User: A proline sits in a loop of the MSS4-like guanine nucleotide exchange factor protein from Sarcoptes scabiei, and I have a nanobody design directed at that loop.

The target sequence is: MAEPEEICEDPPLKFEVNDAGKNAINVYCKIPGCKSLVFLADCALLEQYERVLPIDKTETLVKRFWRIDNMYQFENVSFTQEADTKDGKIKYLACCDCEYGPIGFQDLDTKICYVACDRVCYADCSSR

The starting nanobody is: EVQLVESGGGLVQAGGSLRLSCVASGITFDNGIMAWYRQPPGNERDWVATIINDKKLYADSVKGRFTVSRDNAKNTLYLQMNSLEPEDTATYYCWDYNDRIWGQGTLVTVSS

The two are predicted to dock like this:
């Protein structure tokens, strides 16, 4: 029996960057049937940045993020209540439409937002 | 061991209804993410419906005809299928996102 490889599979060049170091294609919610656009192409810088997120009932180390300096560049995202972490005060990010999360976090000292590259989709995943 | 078991499939005439069930064992349902998929004969597995917390999402081809729901006390996911059409013929699978597991499937055949 074939296993769906995450229900939404990103191509091998998954988070290709353009000449400005930003996402080359639109970024979408990973949940099947959720067609929510998180941010457009040319909005977020790829950053190698290690943070632990509470993913799937565990603490998971995430190493690659889309960095967005201006929260108004998001098309669809929700911010949770503040959380105190060992890395500072943050708000977690979630899909505005289906509430899937955490997909990333906002650092409350800098206001910079970080979206985990592996928790979003680079194509419309609803057809999978 | 976590297992999903679908049931409720069968042969039904076009315009009819069926209710599929997916009973989970080895886990406790809460407001997690579960989905229904279907695989028509000789074709790829297609997404049908997703339930995430209180939100329900449907493929365009089934909107208004199918309803996904769950009973957390019974660890059971449901798919109510109304106004069935021959193109709904498929093996239906439930999917648990958090544990990344599939059921074994239940066959639905819709005759004209």
């Amino acid at each position: 029996m074939a296993e769906p490889e995450e229900i939404c599979e990103d191509p091998p060049l998954k988070f290709e960057v353009n000449d400005a170091g930003k996402n080359a294609i639109n970024v979408y919610c990973k949940i099947p049937g959720c067609k929510s656009l998180v941010f457009l192409a040319d909005c977020a810088l790829l950053e190698q940045y290690e943070r632990v997120l509470p993913i799937d009932k565990t603490e998971t180390l995430v190493k690659r993020f889309w960095r967005i300096d201006n929260m108004y560049q998001f098309e669809n995202v929700s911010f949770t209540q503040e959380a105190d972490t060992k890395d500072g005060k943050i708000k977690y990010l979630a899909c505005c439409d289906c509430e899937y999360g955490p997909i990333g976090f906002q650092d409350l000292d800098t206001k910079i937002c970080y979206v985990a590259c592996d928790r979003v989709c680079y194509a419309d995943c609803s057809s999978r | 061991e976590v297992q999903l078991v679908e049931s409720g499939g069968g042969l039904v005439q076009a315009g009819g209804s069926l209710r599929l069930s997916c009973v989970a064992s080895g886990i406790t349902f809460d407001n997690g993410i579960m989905a229904w998929y279907r695989q028509p004969p000789g074709n790829e597995r297609d997404w049908v419906a997703t339930i995430i917390n209180d939100k329900k999402l449907y493929a365009d081809s089934v909107k208004g005809r199918f309803t996904v729901s769950r009973d957390n006390a019974k660890n059971t996911l449901y798919l109510q299928m109304n106004s069935l059409e021959p193109e709904d013929t498929a093996t239906y699978y439930c999917w648990d996102y958090n544990d990344r597991i599939w059921g074994q499937g239940t066959l639905v055949t819709v005759s004209s």

How do they meet?

Model: That proline is P32, numbering each chain sequentially rather than by an antibody scheme. The binder's T50 hydrogen-bonds to its backbone, and framework W47 rests against it and the target's G33. The binder's I33, I52 and L57 cover nearby loop residues. All structures and outcomes here are computed, and none has been measured in a lab.

User: What happens with I33F and T50M together?

Model: The pair is predicted to weaken binding greatly. In the parent, meaning the best design so far, I33 in CDR1 touches the target's I31 and Y100, while T50 in CDR2 bonds to P32. The new design has no reliable placement. Added bulk or the lost hydroxyl could be responsible, but the two substitutions cannot be judged separately. Neither is kept.

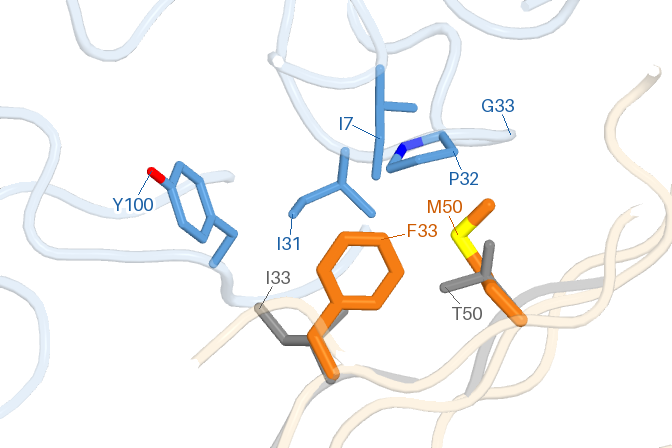
I33F and T50M are overlaid on the parent's pose near target I31, P32 and Y100, with old side chains gray, new ones orange and target residues blue. Only one of the repeated predictions is pictured each time, with dashes for its possible hydrogen bonds; only those that persist from model to model count as bonds in the text.

User: What about N53R, in CDR2?

Model: Predicted affinity is essentially unchanged. N53 has no consistent partner, whereas arginine forms a salt bridge with the target's E99 and hydrogen-bonds to its backbone. These contacts bring no clear gain here, so the parent stays.

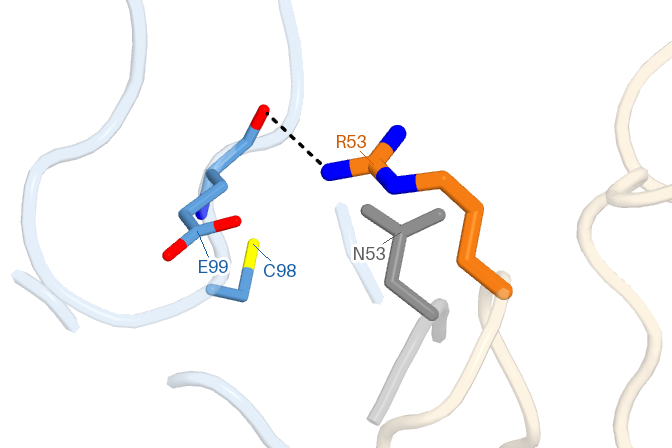
N53R is shown beside target C98 and E99.

User: And T50W?

Model: This design is predicted to bind far worse and is dropped. Threonine's bond to the target's P32 gives way to an uncertain pose. An indole ring is probably too large for a position so close to the loop's backbone.

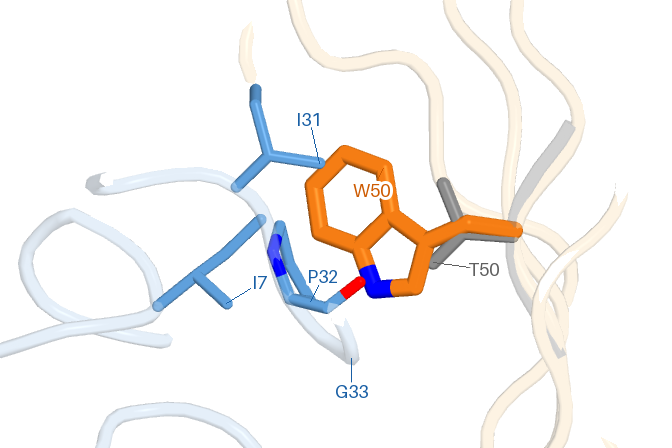
T50W is overlaid on the parent's pose near target I7, I31, P32 and G33.

User: How does I52S fare?

Model: Predicted affinity decreases, so isoleucine stays. This CDR2 residue nestles against the target's I31, C98 and Y100, and with serine no dependable pose emerges. A small polar side chain probably covers that largely nonpolar patch poorly.

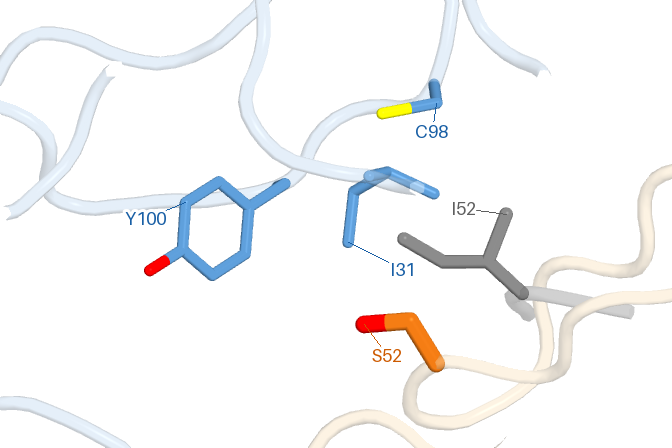
I52S appears with target I31, C98 and Y100.

User: What does N53L do?

Model: It is predicted to weaken binding and is set aside. Asparagine has no stable contact to lose, and the leucine design cannot be placed with confidence, so contacts don't explain the result. Leucine may be a poor neighbour for the target's charged E99.

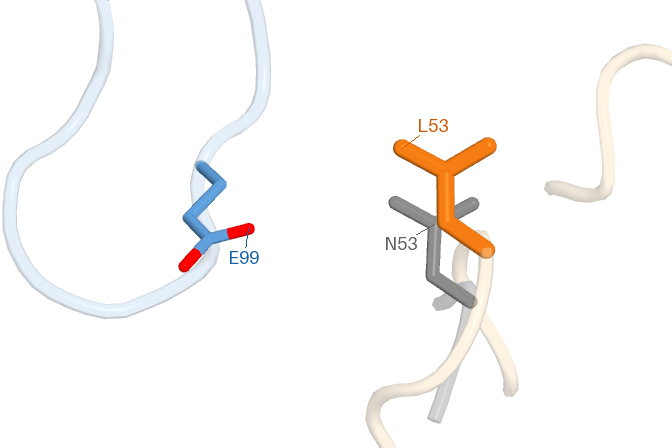
N53L is shown near target E99.

User: Suppose I33V is combined with T50L?

Model: Predicted affinity falls sharply, and the parent is retained. The arrangement against the target's I31, P32 and Y100 becomes uncertain. Valine offers less nonpolar surface than isoleucine, and leucine lacks threonine's hydrogen-bonding hydroxyl, so either substitution could contribute.

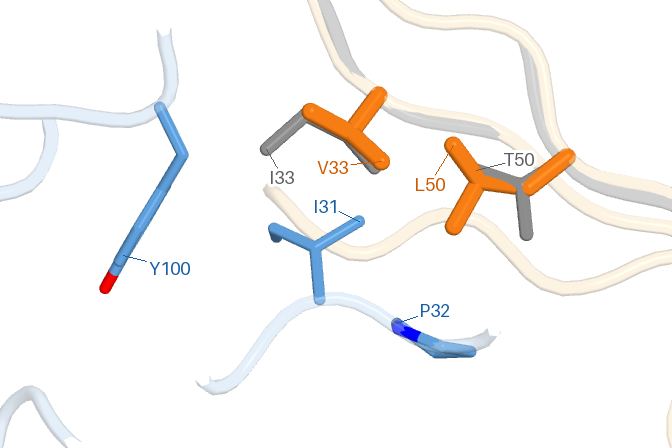
I33V and T50L are overlaid on the parent's pose beside target I31, P32 and Y100.

User: What about M34L with D99N?

Model: Together they are predicted to strengthen binding, and this design becomes the parent. Neither binder position, 34 in CDR1 or 99 in CDR3, touches the target consistently before or after. The effect may be indirect, through internal packing or the removal of a negative charge, and cannot be assigned to either substitution.

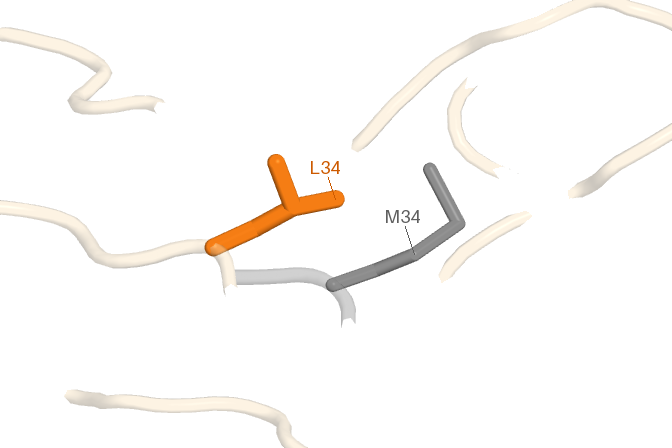
M34L is shown with no target residue close enough to draw.

User: And Y97F, in CDR3?

Model: Predicted affinity increases, so F97 is carried forward. Tyrosine lies against the target's K30, I31 and P32. Phenylalanine keeps those contacts and also reaches the target's Y100. Shedding the hydroxyl plausibly lets the ring settle better among nonpolar groups.

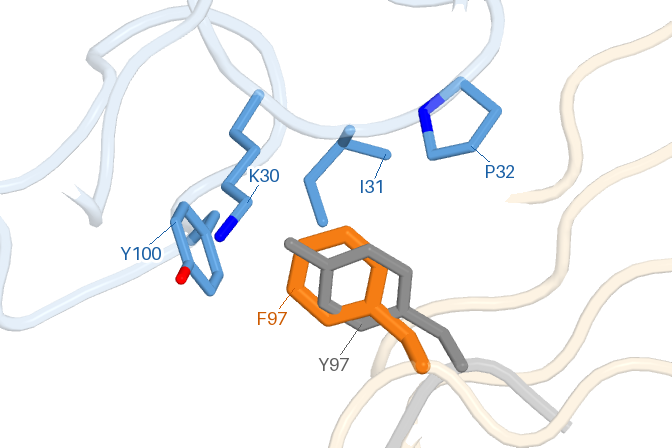
Y97F appears with target K30, I31, P32 and Y100.

User: How does T50S compare with that parent?

Model: It is predicted to bind much worse, and threonine stays. Serine could in principle make the same hydrogen bond to the target's P32, yet no trustworthy pose results. Since the larger tryptophan also fares badly, the position seems to need threonine's particular shape, whose methyl group may fill space and orient the hydroxyl.

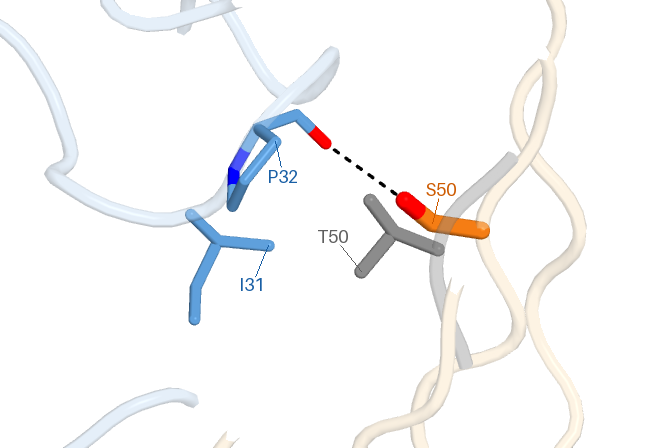
T50S is shown beside target I31 and P32.

User: What follows from F97R?

Model: A large decrease in predicted affinity, so it is discarded. The ring that spans the target's K30, I31, P32 and Y100 is gone, and the binder's position becomes unclear. Arginine probably suits this surface less than either aromatic residue, and its charge may repel K30.

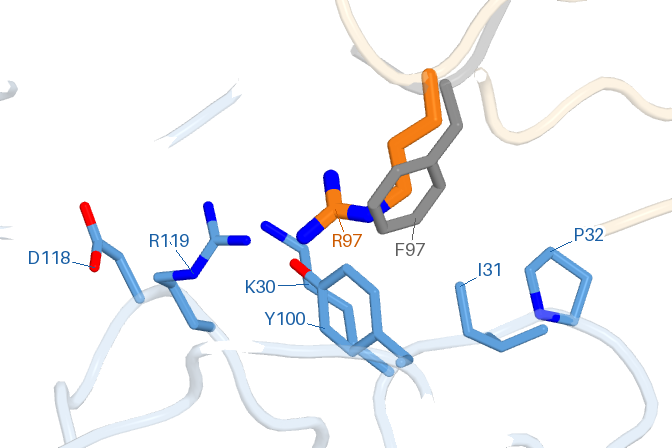
F97R is overlaid on the parent's pose among target residues including K30, I31, P32 and Y100.

User: What about I52R?

Model: It is predicted to weaken binding substantially and is not kept. Arginine hydrogen-bonds to the backbone of the target's C98 and leans on E99, but gives up isoleucine's contacts with I31 and Y100. Taken with the serine result, this suggests that nonpolar coverage matters more here than an added polar bond.

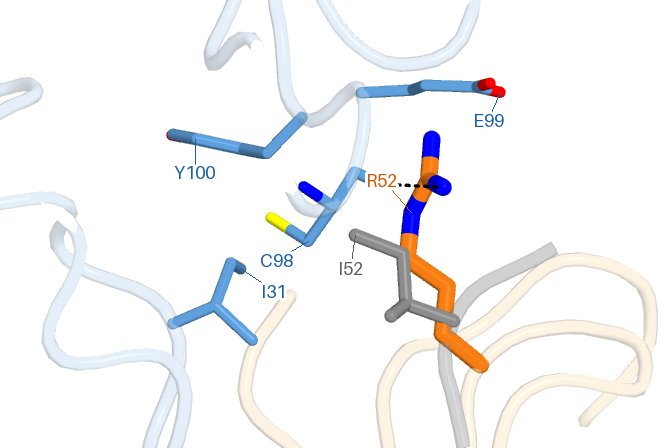
I52R appears with target I31, C98, E99 and Y100.

User: What does N53R do in the current parent?

Model: This design is predicted to bind better and becomes the parent. Asparagine only grazes the target's C98 and E99, whereas arginine lies along E99 and hydrogen-bonds to its backbone. The binder's framework Y37 also gains contact with the target's R128. The same substitution is neutral in the starting design, so its value appears to depend on the rest of the binder.

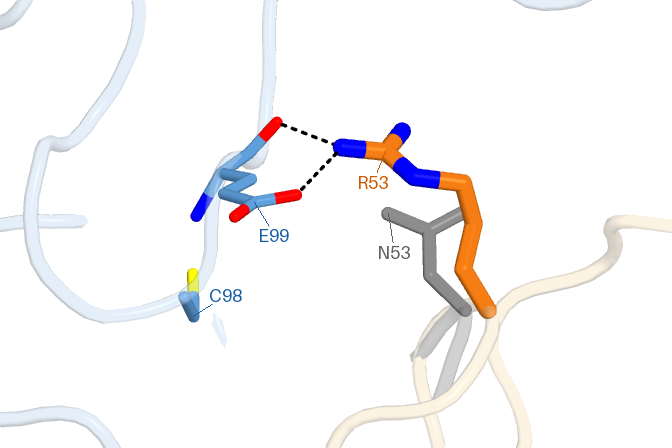
N53R is shown next to target C98 and E99.

User: And L57S?

Model: Predicted affinity drops steeply, so leucine remains. In the parent, this CDR2 residue covers the target's G33 and C34, while the serine design has no well-defined pose. Leucine likely shields that stretch of loop in a way a short polar side chain cannot.

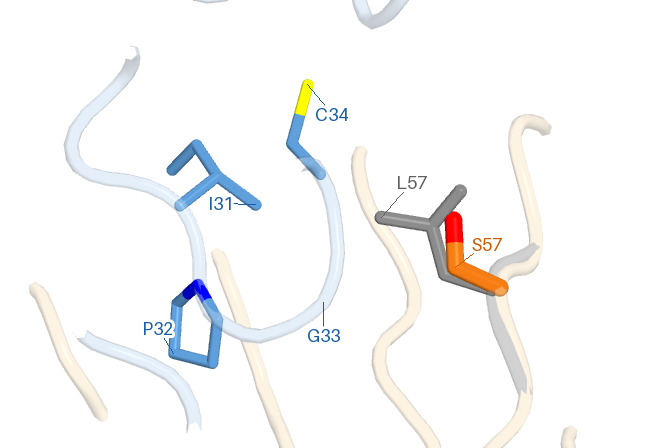
L57S is overlaid on the parent's pose near target I31, P32, G33 and C34.

User: How does R53S fare?

Model: It is predicted to bind far worse, and arginine is retained. Serine is probably too short to reproduce the contacts with the target's E99, and no convincing pose emerges. That only partly explains the size of the loss, since designs with asparagine hold their pose with little contact here.

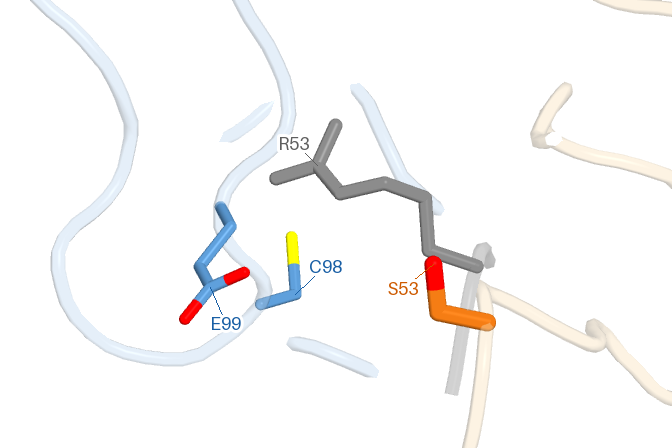
R53S appears beside target C98 and E99.

User: What about N31D, in CDR1?

Model: Predicted binding stays about level. Neither asparagine nor aspartate engages the target consistently from this position, which may be why the added charge matters little. The parent keeps N31.

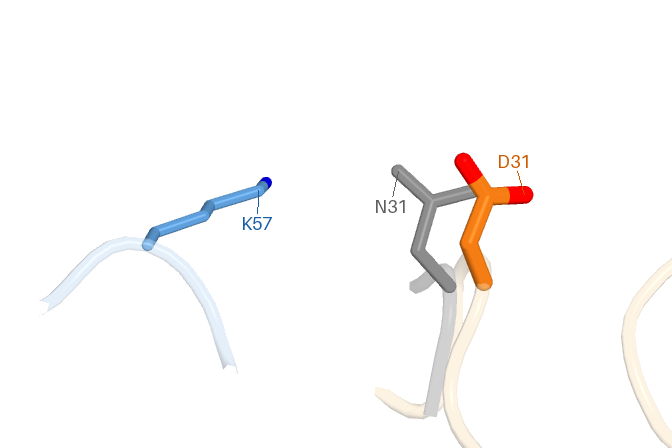
N31D is shown with target K57.

User: What happens with F29I and R100D together?

Model: They are predicted to strengthen binding, and both are kept. Binder position 29, in CDR1, has no lasting target contact with either side chain. In CDR3, R100 sits near the target's K30, positive against positive, while D100 has no steady partner. Relief of that repulsion is a plausible reason, although no design separates the two substitutions.

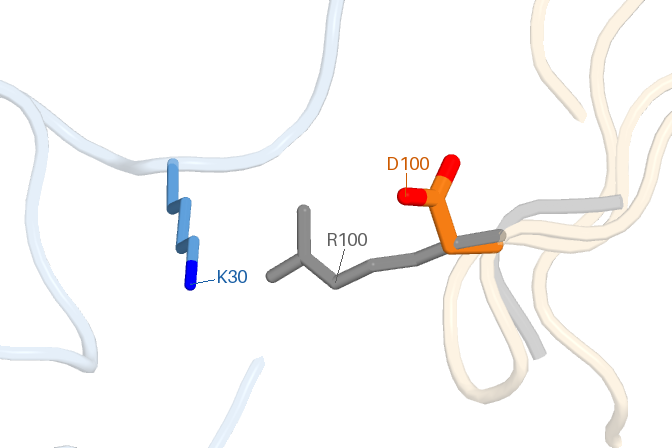
R100D is shown with target K30.

User: Which design comes out best overall?

Model: The one carrying F29I, M34L, N53R, Y97F, D99N and R100D. It is predicted to bind far better than the starting nanobody, and its interface is modelled with confidence.

Its sequence is: EVQLVESGGGLVQAGGSLRLSCVASGITIDNGILAWYRQPPGNERDWVATIIRDKKLYADSVKGRFTVSRDNAKNTLYLQMNSLEPEDTATYYCWDFNNDIWGQGTLVTVSS

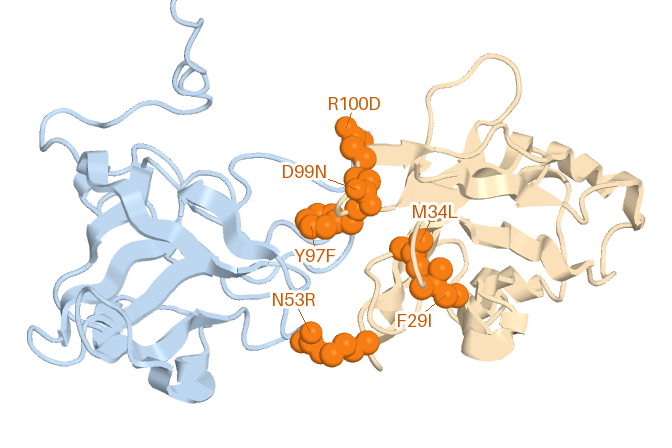
The whole final complex is shown with the target pale blue, the binder pale orange and the side chains that differ from the start as orange spheres.

User: So what does this target want from a binder?

Model: The predictions favor nonpolar side chains fitted closely around the target's I31, P32 and Y100. On the binder, that means isoleucine at 52 and an aromatic ring at 97, preferably phenylalanine, with leucine at 57 covering the target's G33 and C34. The binder's I33 belongs to this patch too, though it is never varied alone.

Among polar contacts, they favor threonine at 50 for the backbone of the target's P32 and, in the improved background, arginine at 53, which makes both a backbone hydrogen bond and a salt bridge with the target's E99 in the final model.

Other modelled contacts are untested by substitution. The binder's W47 and W95 touch the target's P32, its Y37 and W102 meet the target's tail around R128, its K55 rests on the target's C98, and its N98 hydrogen-bonds to the target's D56.

The predictions disfavor enlarging or trimming T50, putting serine or arginine at 52, serine at 57, arginine at 97, or leucine or serine at 53. More tentatively, they favor keeping positive charge in CDR3 away from the target's K30.